The target is an FeS cluster biogenesis domain-containing protein from Bacillaceae. The site on it is formed mainly by strands, together with a stretch of helix and neighbouring loops.

Target sequence: MTFSITSAAANLYKDIELGAKEGLRFFVKYAGSGDSGGFSLGVTPAVPDENDYIQEVEGLRFFVKSEESWFAEDMKLDYDEKTDYFSCQIPGLA

The binder is a 120-residue nanobody (VHH), starting from this sequence: EVQLVESGGGVVQPGGSLRLSCAASGFSFRLYAMSWVRQAPGKGPEWVSSIEAVDGETLYADSVKGRFTISRDNSKNTLYLQMNSLRPEDTALYYCAKESLSVSGIYDYSSQGTLVTVSS

In silico complex, binder last:
Amino acid sequence: MTFSITSAAANLYKDIELGAKEGLRFFVKYAGSGDSGGFSLGVTPAVPDENDYIQEVEGLRFFVKSEESWFAEDMKLDYDEKTDYFSCQIPGLA
Amino acid sequence: EVQLVESGGGVVQPGGSLRLSCAASGFSFRLYAMSWVRQAPGKGPEWVSSIEAVDGETLYADSVKGRFTISRDNSKNTLYLQMNSLRPEDTALYYCAKESLSVSGIYDYSSQGTLVTVSS
């Protein structure tokens, strides 16, 4: 199971205050009108467990819960400077 | 220090249009989902629309689908609601809200509200 976040996107999350043990958890949110079939990516502070899938980028721990990994296969989060939005590819939901 | 200041309310006739704006400061606007909520006289709060931080995905209450359009401009820290084909039942105090990162659908800050009155 592999997911990624670019340095450009990760750097923006440095504005989030995290406790010493916290990372940034990816999860699925329901969205009513999106092209991803009603799903959107959520990002929230949380403490990772030993079995979770963790990527450290720009000194921040981004992770997916082991029991929720089904959506994150080959997921990529980036920041699109042209649109001034985060963009996310979630192949597991397509 | 978080501030949300809305504008654009007023009195319009049925079938008219209004555009609401919500200027945000004191937080990293582009990281957060944002919502519009309305409260009709004598009623509880009703969620109207949300826009996500990632991909800008939008959500609408069934009562406003096809008539209202939510948008955001991250470079201006501003949230918008374009309201078309307004009906008397859209009369309410409209306010914008910042969603918490920790719990989806929970707002940790909201604006004071701008009154929209749809009346002949």

Numbering runs sequentially along each chain rather than by an antibody scheme. Every structure and every effect on binding described here is computed, not measured. Each variant is built on and compared with the template, meaning the best design so far.

The first variant combines D55G and E57N. Binder D55 hydrogen-bonds to the backbone of target F86 and C88 and rests against S87, while binder E57 contacts target G34 and S40. Once both substitutions are made, the predicted interaction is undermined. N57 hydrogen-bonds to target F39 and S40, but G55 only grazes Y85 and F86. The new bonds may not repay what is lost at position 55, and the starting design remains the template.

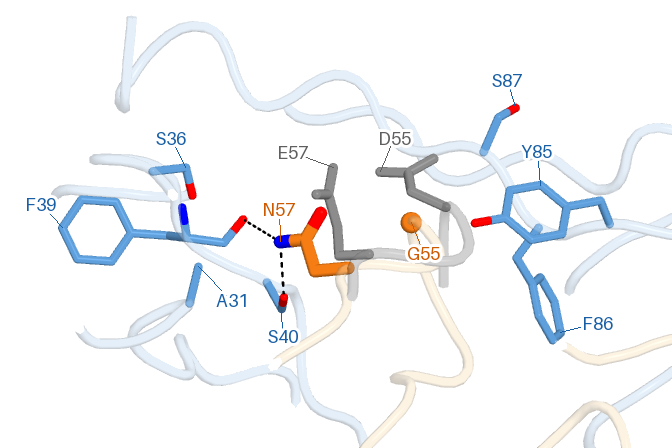
D55G and E57N near target F39, S40, Y85 and F86, with old side chains in gray, new ones in orange and target residues in blue. The close-ups each come from a single predicted structure, whose polar contacts are dashed; the description keeps to bonds found in a majority of the models.

Next come R30Y and A53F. Binder R30 lies against target L12 and Y79, hydrogen-bonds to Y79 and forms a salt bridge with D84; binder A53 just brushes target Y85 and F86. What the pair does to predicted binding is weaken it greatly, leaving no reliable model of the complex. Two aromatic rings may be hard to accommodate here, though their effects cannot be separated.

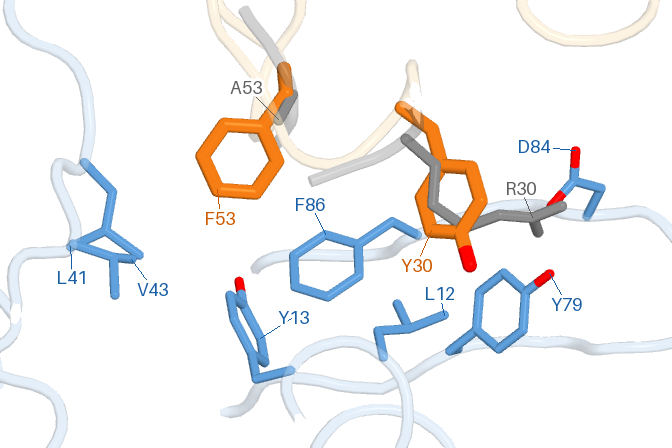
R30Y and A53F with target L12, Y79, D84 and F86.

L31K and V54P alter two hydrophobic contacts: binder L31 nestles among target L12, Y13, I16 and F86, and binder V54 meets target L41, L77 and F86. Predicted affinity is sharply diminished versus the template. The binder cannot be placed with confidence, plausibly because lysine brings a charge into a nonpolar patch while proline constrains a contact loop.

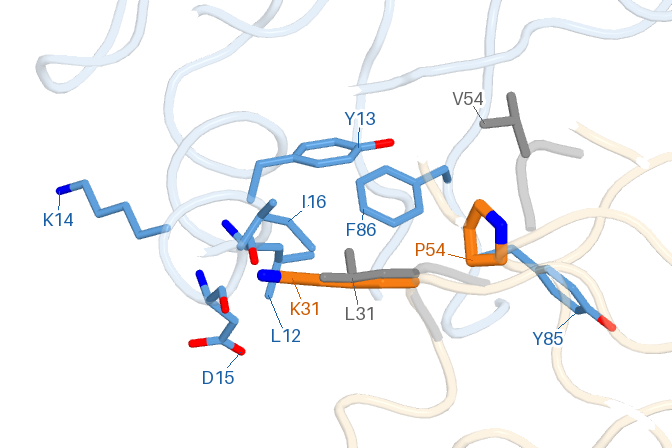
L31K and V54P laid onto the template's pose, near target L12, Y13, I16 and F86.

Another variant pairs V54P with D55G, replacing the valine that touches target L41, L77 and F86 and the aspartate bonded to F86 and C88. When these are introduced, modelled binding is weakened. P54 contacts target L77, F86 and C88 but not L41, and G55 keeps only the backbone bond to F86. Binder R30 also loses target Y79, so a generally thinner interface is the likely cause.

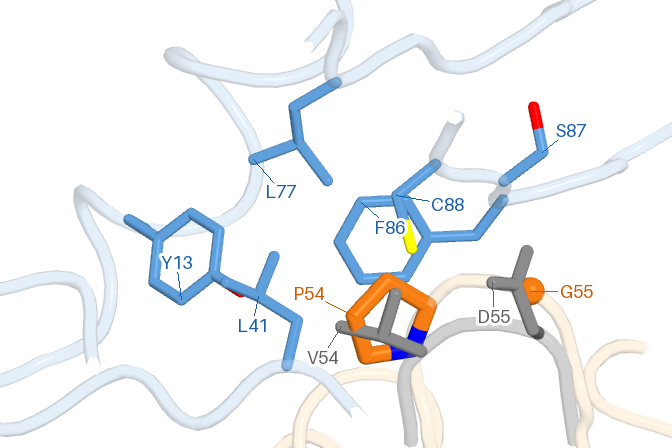
V54P and D55G with target L41, L77, F86 and C88.

A53R and S104Y enlarge two small binder residues, A53 at the edge of target Y85 and F86, and S104 just within reach of target K29. With the template as the baseline, they lower predicted affinity steeply. No dependable pose emerges. Lack of room at one or both positions is a possible explanation.

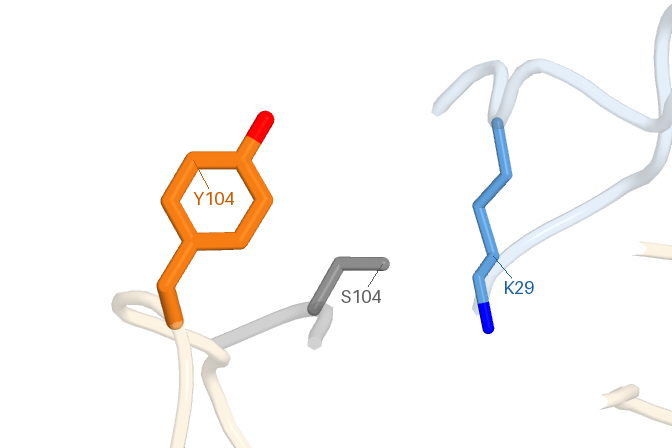
S104Y laid onto the template's pose, beside target K29.

V54I and S104P change the valine lying on target L41, L77 and F86 and the serine that skims target K29. The prediction is an improvement on the template, and both substitutions are carried forward. I54 contacts target L41, F86 and C88, P104 settles on target F27 and T44, and binder D55 now reaches target S40 and L41. Isoleucine adds a carbon while keeping valine's branching, and proline adds a nonpolar contact; either or both could account for the gain.

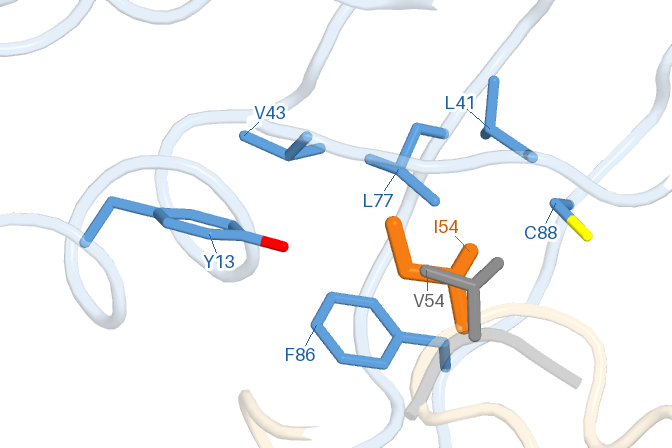
V54I among target L41, L77, F86 and C88.

R30M and E99D involve two salt bridges, binder R30 to target D84 and binder E99 to target K29. Once they are made, the computed interaction is severely undermined, with no trustworthy pose. Methionine has no charge and aspartate has less reach than glutamate, so both bridges may suffer at once, but neither substitution can be singled out.

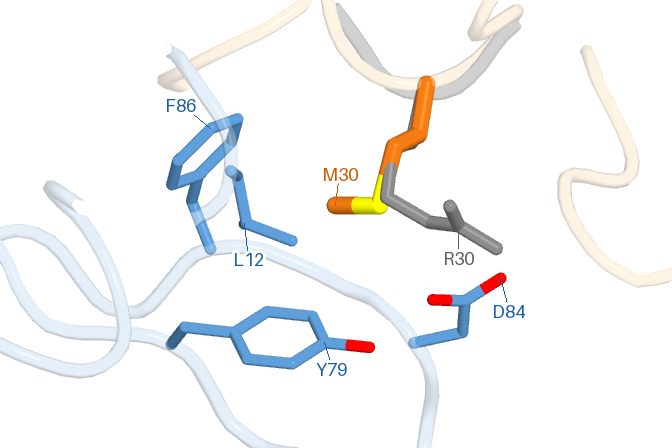
R30M with target L12, Y79, D84 and F86.

R30F comes with E57Y. In the template, R30 engages target L12, Y79 and D84, while E57 rests on target S40, close to the like charge of target D35. The expected effect on binding is to weaken it greatly. The complex is too uncertain to read contacts from; any relief of charge repulsion seems outweighed, perhaps by the bulk of the rings.

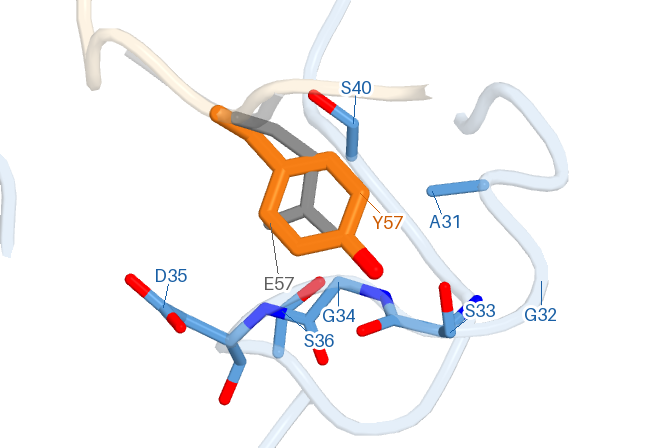
E57Y laid onto the template's pose, near target G34, D35, S36 and S40.

S28G and A53K replace a serine that hydrogen-bonds to target D15 and an alanine in glancing contact with target F86. Predicted affinity is much diminished, and the binder finds no convincing placement. Phenylalanine, arginine and lysine at position 53 have each accompanied a large loss, which suggests a need for a small residue, although each came with a second substitution.

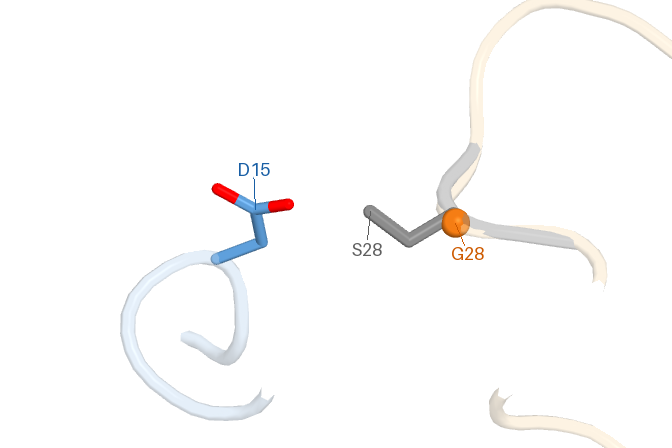
S28G laid onto the template's pose, beside target D15.

I54M is a single substitution of the isoleucine seated against target L41, F86 and C88. When it enters the template, modelled binding is drastically weakened and no reliable pose remains. Methionine is also hydrophobic, so shape probably matters: a longer, flexible, unbranched chain appears to fit much less well than valine or isoleucine.

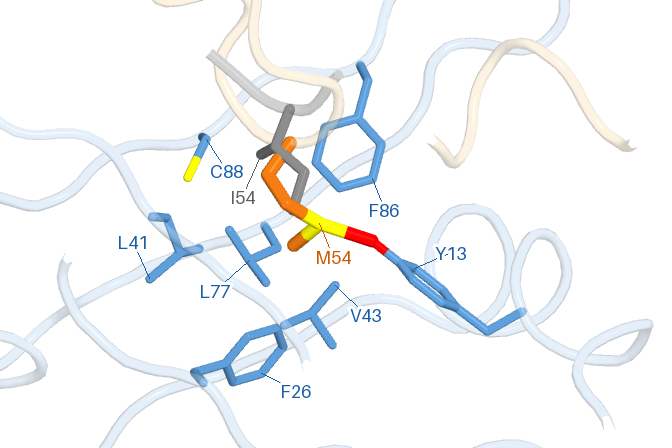
I54M among target L41, V43, L77, F86 and C88.

D55I also stands alone. In the template, D55 touches and hydrogen-bonds to target S40 and bonds to the backbone of L41. Against that baseline, the substitution raises predicted affinity and joins the template. I55 lies against target S40, L41 and I90. Covering this largely nonpolar surface is probably worth more than the hydrogen bonds of an aspartate, which is costly to strip of water; glycine would offer no such cover.

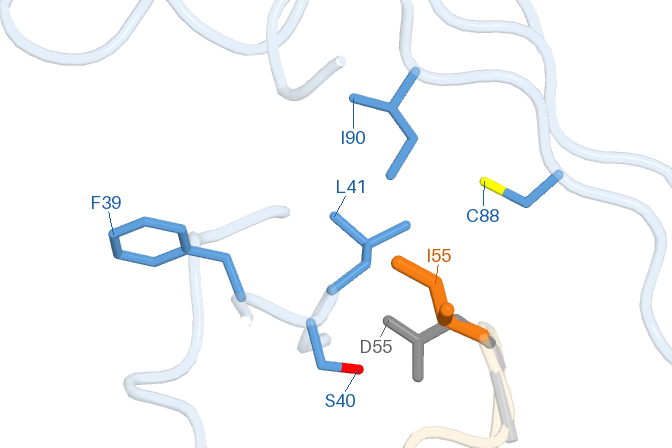
D55I with target S40, L41 and I90.

R30L and L59H act on separate parts of the site, binder R30 at target L12, Y79 and D84, and binder L59 on the target loop residues A31 and G32. The computed result is a large regression from the template, without a credible pose. The polar histidine ring may suit that loop poorly, but there are no contacts to assign the loss.

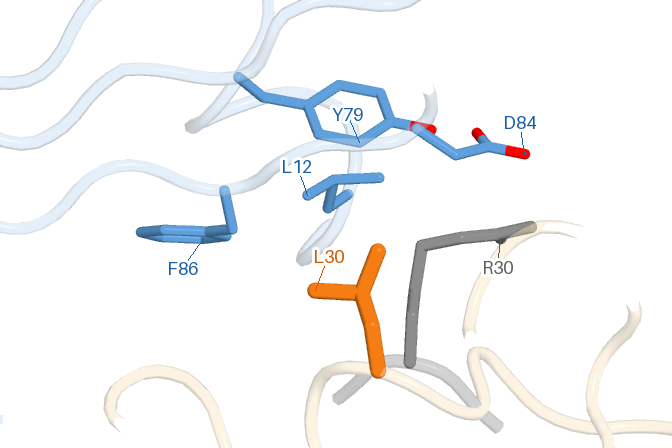
R30L with target L12, Y79, D84 and F86.

Y32F removes the hydroxyl from a binder tyrosine that only brushes target I16. Once it is made, the predicted interaction is preserved at about the template's level. F32 sits more fully against I16, apparently to little benefit, and the template keeps Y32.

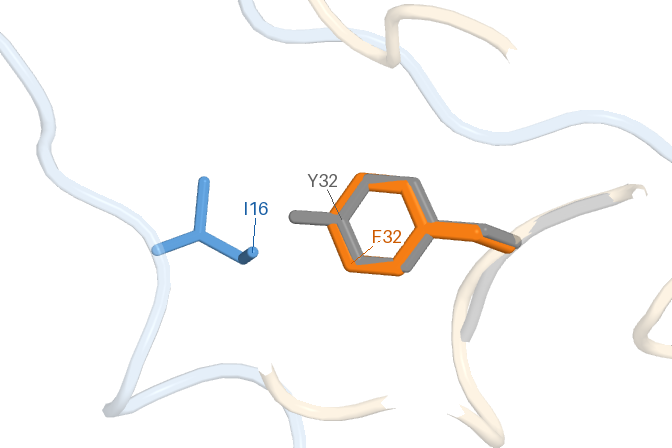
Y32F beside target I16.

L59V and V103R change the leucine on target A31 and G32 and a valine with no lasting target contact. What they do to predicted binding is strengthen it, and both pass into the template. V59 touches only A31, R103 has no steady partner, and binder S102 gains a contact with target P45. A small adjustment of the binder loop around position 103 may help, but the contacts do not clearly explain the gain.

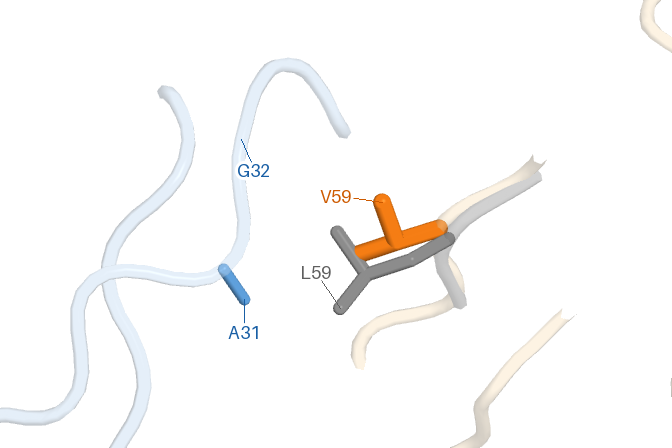
L59V beside target A31 and G32.

L31V and E52Y replace the leucine among target L12, Y13, I16 and F86 and the glutamate that touches target S40 and forms a salt bridge with K29. Computed affinity is diminished versus the template. V31 reaches only L12 and Y13, while Y52 lies against target K29, A31 and S40 without the charge pairing. Other contacts shift too, including loss of the backbone bond from binder R72 to target Y85. Both the shorter side chain and the missing bridge plausibly contribute.

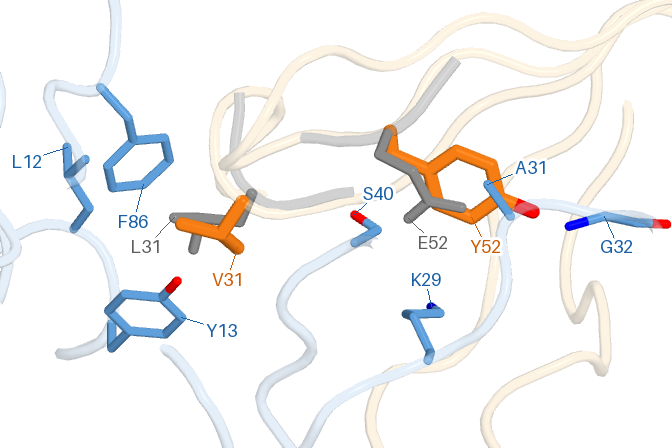
L31V and E52Y with target L12, Y13, K29, S40 and F86.

E57T and T58K alter neighbours: binder E57 now hydrogen-bonds to target S36, and T58 makes no persistent contact. When they are introduced, predicted binding is left essentially unchanged, and neither is kept. T57 bonds to the backbone of target F39 and K58 stays unengaged, so one hydrogen bond seems simply to replace another.

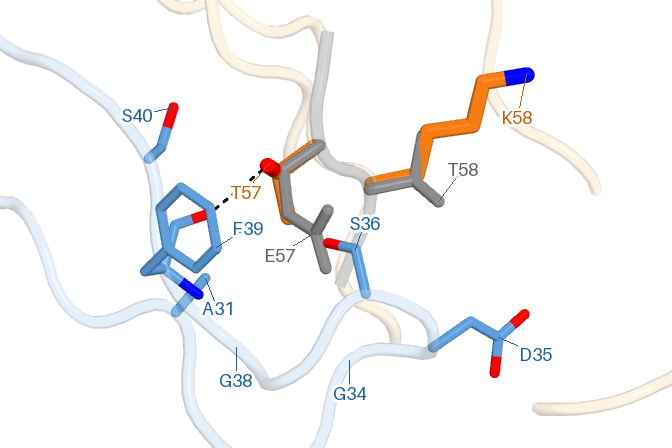
E57T and T58K near target S36, F39 and S40.

S28H and R30L replace the serine bonded to target D15 and the arginine engaging target L12, Y79 and D84. Together they keep expected affinity near baseline, and the template stands. H28 touches target L12 and hydrogen-bonds to its backbone, while L30 lies on L12 and F86. These contacts may offset the lost polar ones. R30 is therefore replaceable in this setting, and the earlier loss with R30L may reflect L59H or the absence of H28.

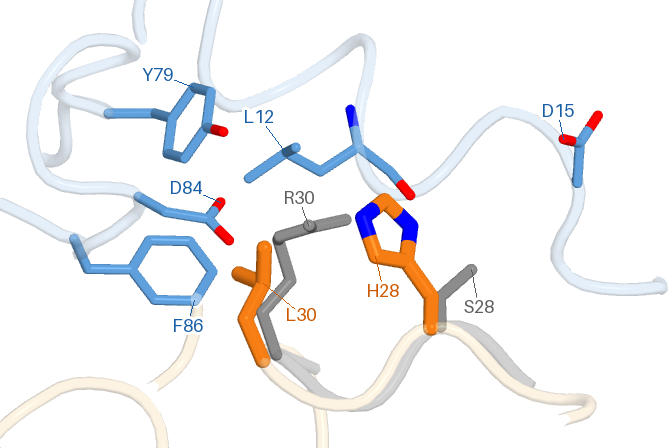
S28H and R30L with target L12, D15, Y79, D84 and F86.

I54D and L101V affect two hydrophobic clusters. Binder I54 meets target L41, F86 and C88; binder L101 meets target I16, V43 and P45 and bonds through its backbone to T44. The prediction is a regression from the template. The binder adopts a different pose, in which neither new residue holds a steady contact. A carboxylate probably resists burial in the nonpolar patch, and valine may be too short to stand in for leucine.

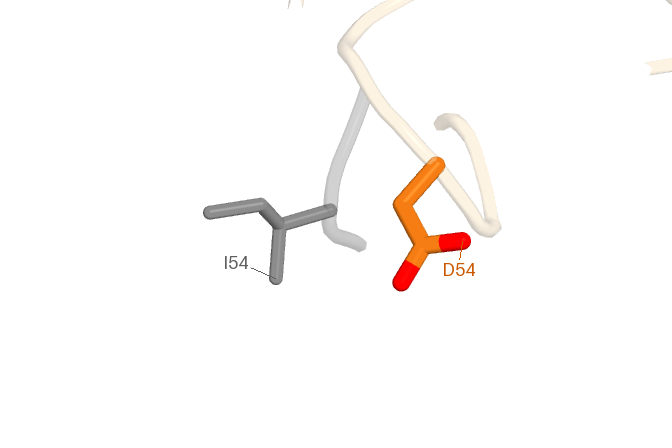
I54D with the template laid onto the variant's pose, where no target residue is close enough to be drawn.

The best design overall carries V54I, D55I, L59V, V103R and S104P. It is predicted to bind far better than the starting design, and its interface is modelled with confidence.

Final sequence: EVQLVESGGGVVQPGGSLRLSCAASGFSFRLYAMSWVRQAPGKGPEWVSSIEAIIGETVYADSVKGRFTISRDNSKNTLYLQMNSLRPEDTALYYCAKESLSRPGIYDYSSQGTLVTVSS

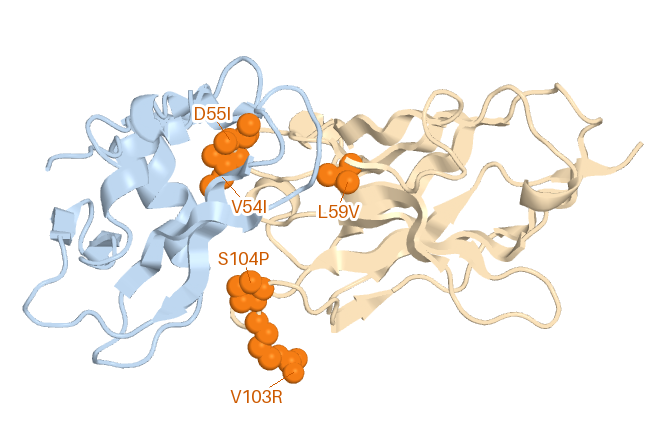
The final complex, with the target in pale blue, the binder in pale orange and side chains that differ from the start as orange spheres.

The predictions favor a binder that covers this target's nonpolar surface with closely fitting aliphatic side chains. Binder L31 spans target L12, Y13, I16 and F86, and binder L101 covers target I16, V43 and P45. Position 54 does best with a beta-branched hydrophobic residue against target L41, F86 and C88, and position 55 prefers isoleucine to aspartate, the only gain traced to a single substitution. Binder P104 on target F27 and T44, and V59 on target A31, belong to favorable pairs.

Polar contacts complete the modelled interface: acidic binder residues 52 and 99 pair with target K29, and binder R72, N74 and S75 hydrogen-bond along target D84 and Y85. Arginine at binder position 30 suits target Y79 and D84, though leucine does about as well alongside H28. Binder positions 32, 57 and 58 tolerate some variation.

The clearest thing to avoid is methionine at binder position 54. On the weaker evidence of paired substitutions, the predictions also disfavor proline or aspartate at 54, bulky residues at 53, aromatic rings at 30, a charged or shorter residue at 31, glycine at 55, and changes to the glutamates that pair with target K29.